# Fitting an antibody to B9 domain-containing protein 1

A tyrosine on one strand of the target meets three loops of the starting antibody at once. That target is the C2 B9-type domain of B9 domain-containing protein 1 from Xenopus laevis. All structures and binding effects described here are computed, not measured.

Target sequence: FLLNVSGQIESAEFPEFDDLYCKYSFVYGHDWAPTSGIEEGISQITSKSQGGKQTLVWNFPVEITFKSTNPYGWPQIVISVYGPDVFGNDVVRGYGAVHLPFTPGRHTRTIPMFVPESS

Starting antibody Fv: VH: QVQLVQSGAEVKKPGSSVKVSCKASGGSFRKYLTSWVRQAPGQGLEYLGWILLLIDETKYNEKFKGRVTITADKSTSTAYMELSSLRSEDTAVYYCARFLPPFLIDIDDEAYWGQGTMVTVSS VL: DVVMTQSPLSLPVTLGQPASISCRSSQSLDDSNGNSLLYWFQQRPGQSPRRLIYKASNRDSGVPDRFSGSGSGTDFTLKISRVEAEDVGVYYCMQLSMKSGTFGQGTKLEIK

Predicted complex (target, then binder):
């Protein structure tokens, strides 16, 4: 069967950071193969909007098609978010993953982000 | 079927450095934490650090920070660990291992270990 | 730094009897997804380590069902329901997060 996914990485909330970009990639089981589309991408840098909102907006497109004979190992999208530290070097600010939707139709998912603690 | 094959045993003098390689055959390279672990003769396992190309991150055990460098080459599916300023207490078997990153949702969660590389530091 | 403490460090067991190994961490190993980031390994004499249990309670493929892991937070247990001769070796717990990795001291399992 085929799994065709078309959508976008819409936005993120990172209260303590600005000027962020994201990377995406897919992780999937052995019986899955991409047939068309893009397996990974890097977004533009974006900044928080005026007016005190803490939302960082990318609207970065994602389009990919997988084939499989086995639903086991269902694809997940891995998103990592980067921005400058106090020295101007890009460091990871968060990462997380979510399965691609299991059912046809329009879906919106919120991915909780994990951040390595360093103090 | 994933196999991790490490470079051969080495004998080194104090003050020099060693670089151990770990090549994966088969399977995805980018999604795993490639970890380095050592075991001195008759001792337990000691974690050195990891590299994860999926998010472009490397972490080191603070005990070895400044002496250990972990790198990887995507095109050859090979990870490297270099330990500098060698001392006699660095004599150990050095293992590479691959673990699934803990933040991934469990699919095909498997762990792989290399055969080990004996590094002997003596004058 | 996370400190991992195993007990006992030496565990002589009669064939066919149960064995239990305890592992305690200096801080909680639970993540925000509800997982406990605790792993169990077996090292047979002369061999590379082998993972038995991932995320506290999940058995790796090919690991006999006589091995089971349990626990959460800071206290974890590996159990072998019926010890066999092939189970001789050293058992390690390990915490592994995106911040650090740390092994316990090891528990040497021997047949009486």
């Amino acid at each position: 069967f085929l799994l065709n996914v078309s959508g976008q990485i819409e936005s993120a909330e990172f209260p303590e950071f600005d000027d962020l970009y994201c990377k995406y990639s897919f992780v999937y089981g052995h019986d899955w193969a991409p047939t068309s589309g893009i397996e990974e991408g890097i977004s533009q840098i974006t900044s928080k909007s005026q007016g005190g909102k803490q939302t960082l907006v990318w609207n970065f497109p994602v389009e990919i098609t997988f084939k499989s004979t086995n639903p086991y190992g269902w694809p997940q999208i891995v998103i990592s978010v980067y921005g400058p530290d106090v020295f101007g070097n890009d460091v990871v600010r968060g990462y997380g993953a979510v399965h691609l939707p299991f059912t046809p139709g329009r879906h919106t998912r919120t991915i909780p982000m994990f951040v390595p603690e360093s103090s | 079927q994933v196999q991790l094959v490490q470079s051969g045993a080495e004998v080194k003098k104090p003050g020099s450095s060693v670089k151990v390689s770990c090549k994966a055959s088969g399977g995805s390279f980018r999604k795993y934490l490639t970890s380095w672990v050592r075991q001195a003769p008759g001792q337990g396992l000691e974690y050195l650090g990891w590299i994860l190309l999926l998010i472009d991150e490397t972490k080191y055990n603070e005990k070895f920070k400044g002496r250990v460098t972990i790198t990887a080459d995507k095109s050859t599916s090979t990870a490297y660990m270099e330990l500098s300023s060698l001392r006699s207490e660095d004599t150990a078997v050095y293992y590479c291992a691959r673990f699934l990153p803990p933040f991934l949702i469990d699919i095909d969660d498997e762990a792989y270990w290399g055969q080990g590389t004996m590094v002997t530091v003596s004058s | 730094d996370v400190v991992m403490t195993q007990s006992p460090l030496s565990l002589p067991v009669t064939l066919g009897q149960p064995a239990s190994i305890s592992c305690r961490s200096s801080q909680s190993l639970d993540d925000s997804n509800g997982n406990s980031l605790l792993y169990w390994f077996q090292q047979r004499p002369g061999q590379s380590p082998r993972r038995l249990i991932y995320k506290a309670s999940n058995r790796d493929s090919g690991v006999p069902d006589r091995f089971s892991g349990s626990g959460s937070g800071t206290d974890f247990t590996l159990k072998i329901s019926r010890v066999e001769a092939e189970d001789v070796g050293v058992y390690y717990c390990m915490q592994l997060s995106m911040k650090s990795g740390t092994f316990g001291q090891g528990t040497k399992l021997e047949i009486k």

Numbering is sequential along each chain. H: and L: mark the antibody's heavy and light chains, and target residues carry no prefix. The tyrosine is Tyr95, touched by H:Ile55, H:Phe103 and L:Met98.

## 1. Arginine in CDR-H1

What happens if we change H:Ser28 to Arg?

Prediction: The modelled interface is about as good as before. Serine has no lasting contact, while arginine lies against Tyr28 and hydrogen-bonds to the backbones of Tyr28, Gly29 and Trp32. New contacts need not bring a net benefit, and the starting design remains the running best.

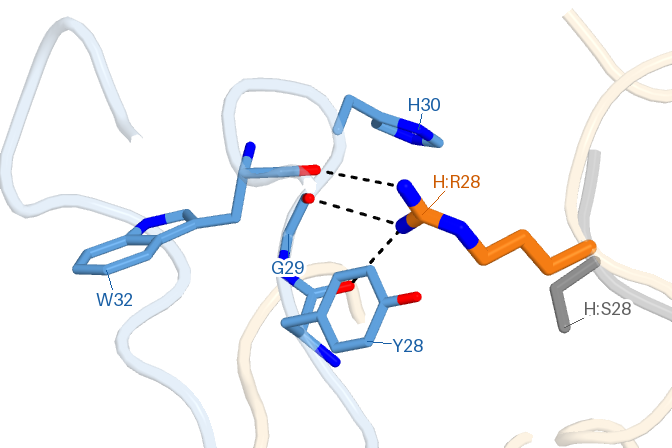
H:Ser28 to Arg near Tyr28, Gly29 and Trp32, with the old side chain gray, the new orange and the target blue. Here and below, any dashes link polar atoms that lie close in one sampled model; only those that persist from model to model count as bonds in the text.

## 2. Mutations on both chains

What about H:Ser28 to Arg, H:Glu57 to Leu and L:Lys99 to Arg together?

Prediction: The modelled interface improves, and this variant becomes the running best. H:Arg28 engages Tyr28, and L:Arg99 in CDR-L3 touches Glu117 as lysine does. In CDR-H2, leucine keeps glutamate's contact with Val92 and adds Pro116. A nonpolar side chain plausibly suits these nonpolar partners, although the combination isolates no single cause.

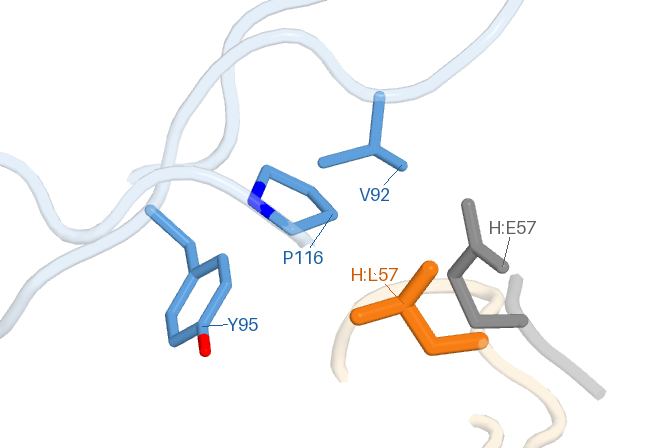
H:Glu57 to Leu beside Val92, Tyr95 and Pro116.

## 3. Across the heavy-chain loops

How do H:Arg28 to Ser, H:Leu57 to Asp and H:Leu104 to Ile fare?

Prediction: Computed binding is weaker. Serine gives up Tyr28, aspartate keeps Val92 but loses Pro116, and isoleucine in CDR-H3 preserves the contact with Val27. The first two mutations are the likelier culprits, but none is carried forward.

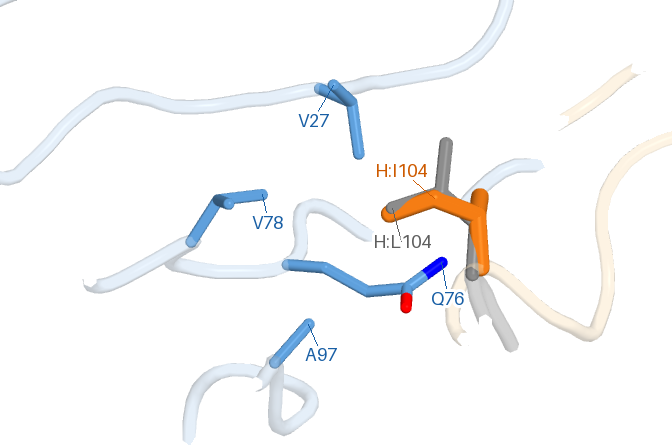
H:Leu104 to Ile near Val27, Gln76, Val78 and Ala97.

## 4. A charge in CDR-H3

Does H:Ala111 to Asp matter?

Prediction: Modelled binding is essentially unchanged, so alanine stays. Neither side chain has a steady partner on the target. Elsewhere, added backbone hydrogen bonds from CDR-H1 accompany lost contacts with Val27 and Tyr72.

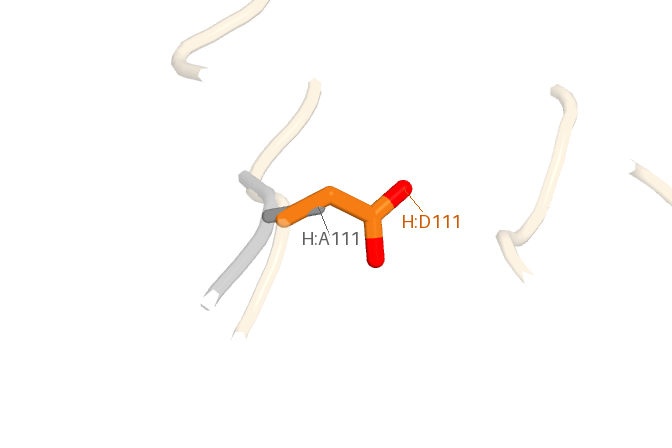
H:Ala111 to Asp, with no target residue close enough to draw.

## 5. Serine in CDR-H1

What follows from H:Arg30 to Ser?

Prediction: There is a slight predicted gain, and serine joins the running best. Arginine forms a salt bridge with Glu40 but also sits near the positive Lys23, whereas serine engages neither. Relief from repulsion may just outweigh the lost attraction.

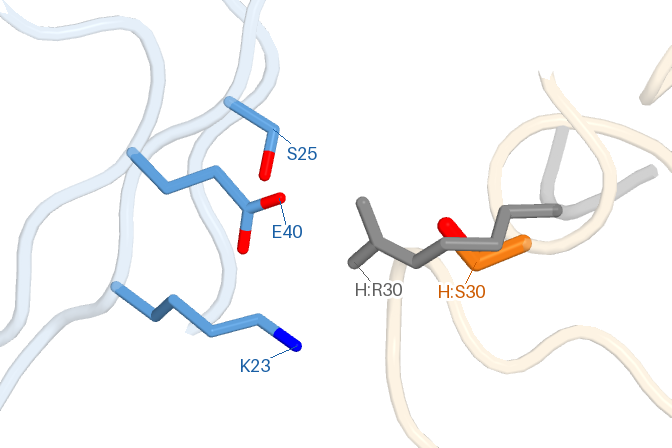
H:Arg30 to Ser near Lys23, Ser25 and Glu40.

## 6. Lysine, methionine and serine

Where do H:Arg28 to Lys, H:Asp56 to Met and H:Leu104 to Ser take us?

Prediction: The predicted loss is large, and the variant is dropped. It cannot be placed reliably on the target, so its contacts are unknown. Methionine cannot reproduce aspartate's salt bridge with Lys23, and serine offers Val27 little of leucine's nonpolar surface. Either could contribute, as could disturbing arginine's backbone hydrogen bonds to the target.

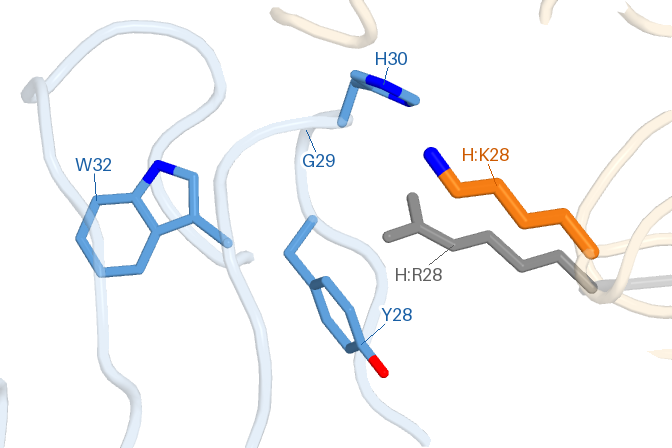
H:Arg28 to Lys, shown with Tyr28, Gly29, His30 and Trp32.

## 7. Lysine, serine and tryptophan

What do you expect of H:Arg28 to Lys, H:Leu54 to Ser and H:Asp56 to Trp?

Prediction: The modelled interface deteriorates, and the running best stands. Lysine hydrogen-bonds to Tyr28 and pairs with Glu39, but lacks arginine's bond to Gly29. Serine keeps a backbone bond to Lys23 while giving up leucine's contact with Val27 and Val78. Tryptophan rests against Lys23, Ile42 and Tyr82 without aspartate's salt bridge or hydrogen bond. Together, the new contacts apparently fail to repay the old.

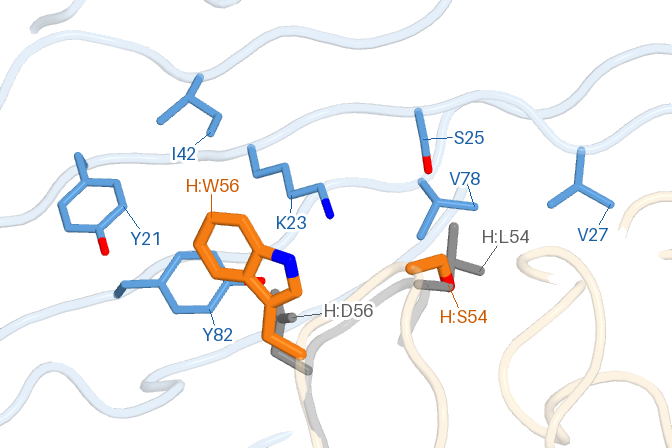
H:Asp56 to Trp and H:Leu54 to Ser among Lys23, Val27, Ile42, Val78 and Tyr82.

## 8. Position H:111 in a new background

With H:Ser30 in place, what does H:Ala111 to Asp do?

Prediction: Computed binding is stronger, and aspartate is carried forward. Neither residue steadily touches the target, so the contacts do not explain this. The background differs from that of variant 4 only at H:30, which may point to an effect of overall charge or to variability in the calculation.

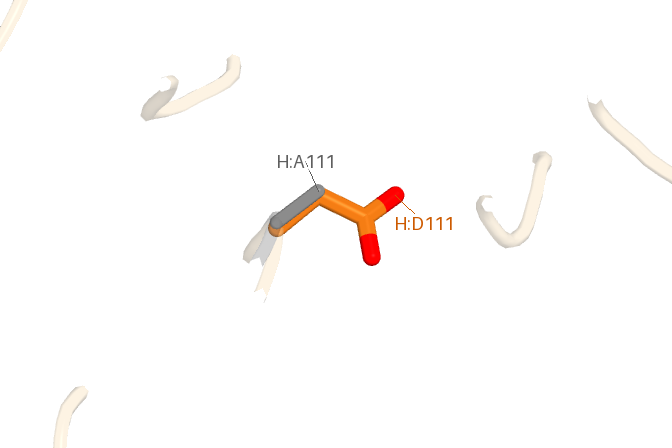
H:Ala111 to Asp, with no target residue in drawing range.

## 9. Glycine in CDR-H2

How does the design respond to H:Lys59 to Gly?

Prediction: The result is a predicted loss, so lysine stays. Its hydrogen bond to the Glu117 backbone disappears, and glycine may also loosen the loop. New CDR-H3 contacts with Tyr72 do not appear to compensate.

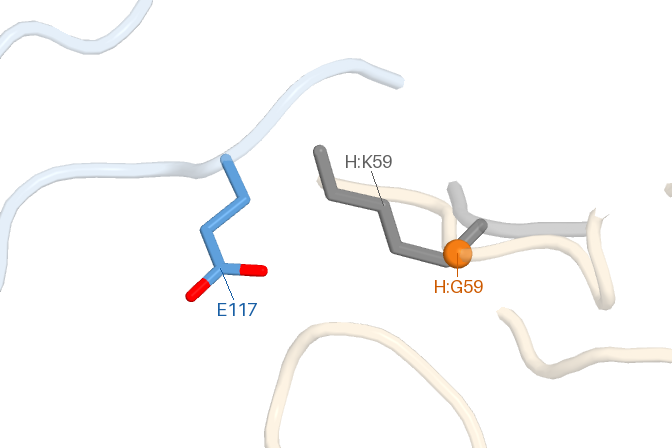
H:Lys59 to Gly beside Glu117.

## 10. Position H:28 alone

What if H:Arg28 to Ser is the only mutation?

Prediction: Modelled binding is slightly weaker, and arginine is retained. Serine loses the contact with Tyr28 and the bonds to the Tyr28 and Gly29 backbones. Taken with variant 1, this suggests that arginine's contribution is small and depends on context.

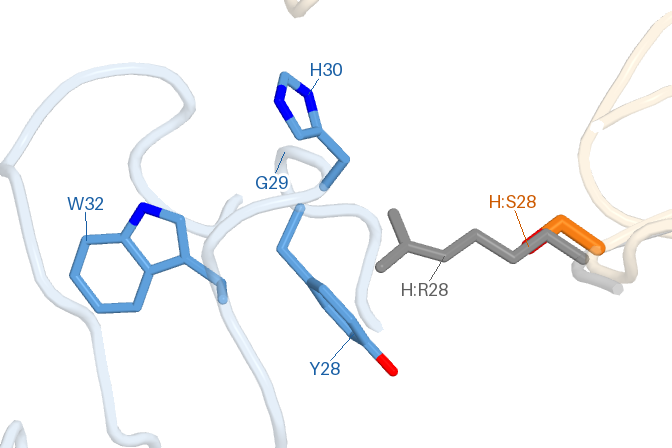
H:Arg28 to Ser near Tyr28, Gly29, His30 and Trp32.

## 11. Valine in CDR-H1

What comes of H:Lys31 to Val?

Prediction: There is no clear predicted gain or loss, and lysine remains. Valine gives up the hydrogen bond to the Phe26 backbone but still touches Val27, which suggests that this bond is dispensable.

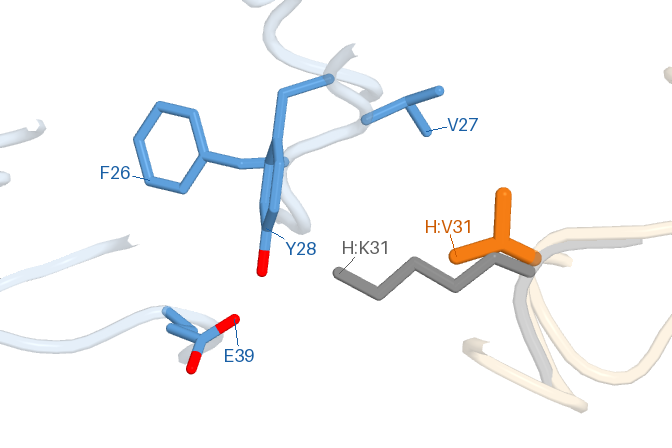
H:Lys31 to Val near Phe26, Val27, Tyr28 and Glu39.

## 12. A charge in CDR-L1

Does L:Asn33 to Asp shift the balance?

Prediction: Computed binding holds about level, and the mutation is not kept. Asparagine only grazes Phe114 and aspartate finds no steady partner, as might be expected at the rim of an interface.

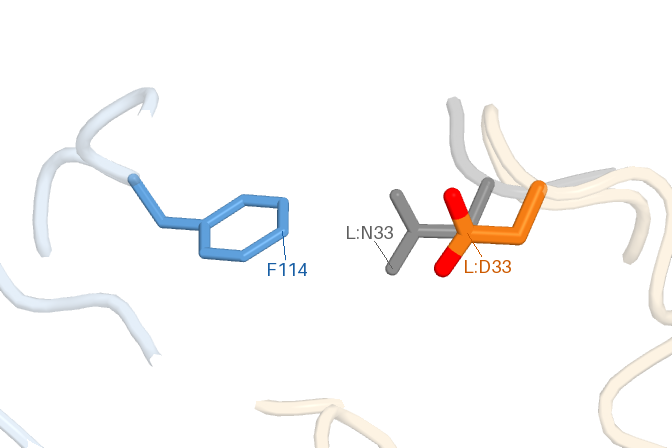
L:Asn33 to Asp near Phe114.

## 13. An isomer in CDR-H2

What is the effect of moving a methyl branch, with H:Ile55 to Leu?

Prediction: The modelled interface fares about the same, so isoleucine stays. Leucine loses Ser80 but keeps Tyr95. Nonpolar contact with the tyrosine may matter more here than exact shape.

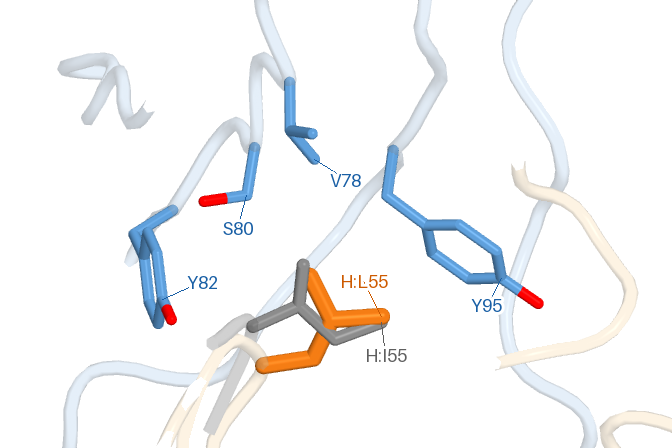
H:Ile55 to Leu among Val78, Ser80, Tyr82 and Tyr95.

## 14. Valine in CDR-H2

And what of H:Leu57 to Val?

Prediction: The modelled interface deteriorates, and leucine keeps its place. Leucine spans Val92, Tyr95 and Pro116, while the shorter valine merely brushes Val92. Both are nonpolar, so this patch seems to require reach as well.

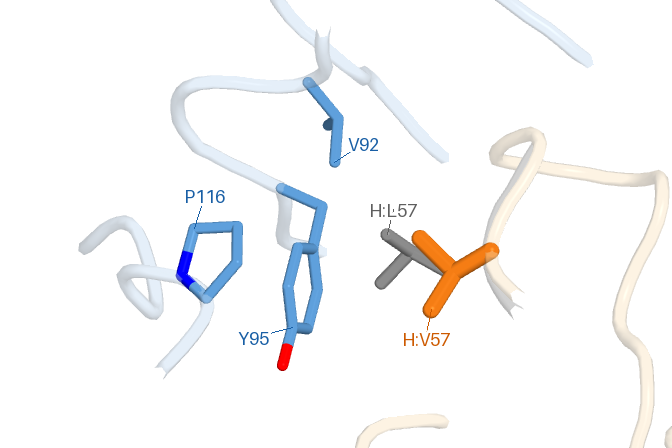
H:Leu57 to Val beside Val92, Tyr95 and Pro116.

## 15. Starting residues in the current design

What happens with H:Arg28 to Ser, H:Leu57 to Glu and L:Arg99 to Lys?

Prediction: Computed binding is far weaker, and the running best is unchanged. Serine releases Tyr28 and Gly29, and glutamate keeps only Val92. Lysine hardly reaches Glu117, with which arginine now forms a salt bridge. Since H:Arg28 to Ser alone costs little, the other two mutations probably account for much of the loss, in unknown shares.

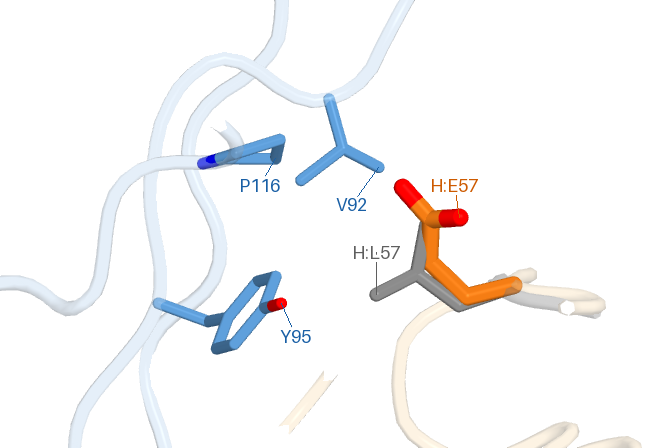
H:Leu57 to Glu beside Val92, Tyr95 and Pro116.

## 16. A hydroxyl in CDR-H3

How does H:Phe103 to Tyr turn out?

Prediction: A large predicted loss keeps phenylalanine in place. Both rings contact Val78, Tyr95, Gly96, Ala97 and Phe114, so their partners alone do not explain it. One plausible cost is burying a polar hydroxyl in a largely nonpolar pocket. Hydrogen bonds also rearrange elsewhere, and the one from H:Asp56 to Tyr82 is lost.

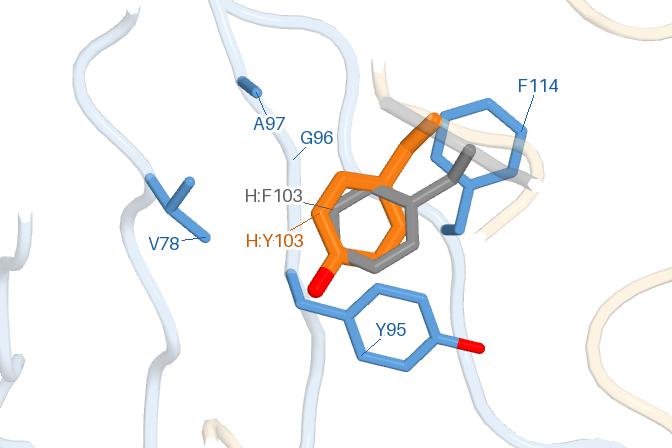
H:Phe103 to Tyr among Val78, Tyr95, Gly96, Ala97 and Phe114.

## 17. Serine in CDR-H2

What would you guess for H:Asp56 to Ser?

Prediction: Modelled binding is probably weaker, and aspartate stays. Aspartate pairs with Lys23 and hydrogen-bonds to Tyr82, whereas serine only skims Tyr82. A preference for negative charge here would also fit variants 6 and 7, though both carry other mutations.

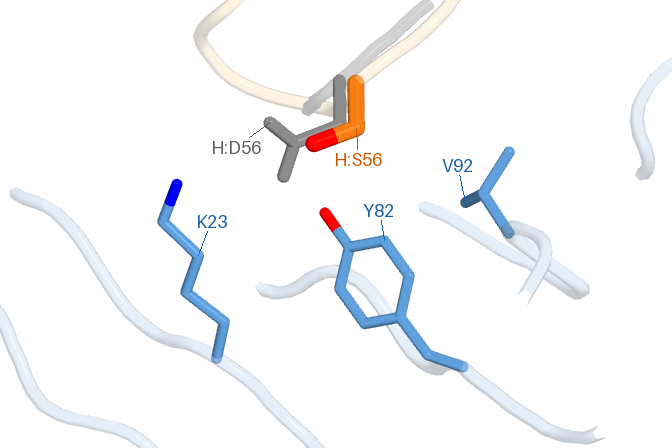
H:Asp56 to Ser near Lys23, Tyr82 and Val92.

## What this target wants

The best design overall is variant 8, whose predicted binding is far stronger than that of the start, with a confidently modelled interface. It carries H:Ser28 to Arg, H:Arg30 to Ser, H:Glu57 to Leu, H:Ala111 to Asp and L:Lys99 to Arg.

Final sequence: VH: QVQLVQSGAEVKKPGSSVKVSCKASGGRFSKYLTSWVRQAPGQGLEYLGWILLLIDLTKYNEKFKGRVTITADKSTSTAYMELSSLRSEDTAVYYCARFLPPFLIDIDDEDYWGQGTMVTVSS VL: DVVMTQSPLSLPVTLGQPASISCRSSQSLDDSNGNSLLYWFQQRPGQSPRRLIYKASNRDSGVPDRFSGSGSGTDFTLKISRVEAEDVGVYYCMQLSMRSGTFGQGTKLEIK

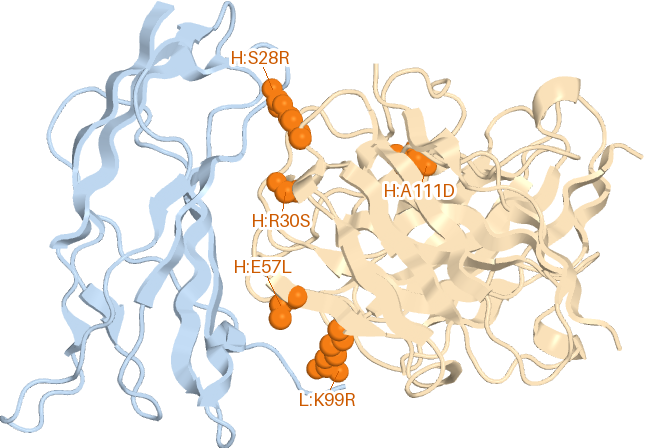
The final complex, with the target pale blue, the antibody pale orange and side chains that differ from the start as orange spheres.

The predictions favor a nonpolar core around Tyr95: phenylalanine at H:103, leucine at H:57 to reach Val92 and Pro116, and isoleucine or leucine at H:55. Leucines at H:54 and H:104 cover Val27, though neither is tested alone.

Around that core, they favor lysine at H:59 for the Glu117 backbone, probably aspartate at H:56 for Lys23 and Tyr82, and, mildly, arginine at H:28 for the Tyr28 loop. Arginine at L:99 pairs with Glu117 but is supported only in combinations. Aspartate at H:111 helps in the H:Ser30 background without steady target contact.

The predictions argue against a hydroxyl on the H:103 ring, a shorter or probably an acidic side chain at H:57, glycine at H:59 and, more gently, an arginine at H:30 next to Lys23.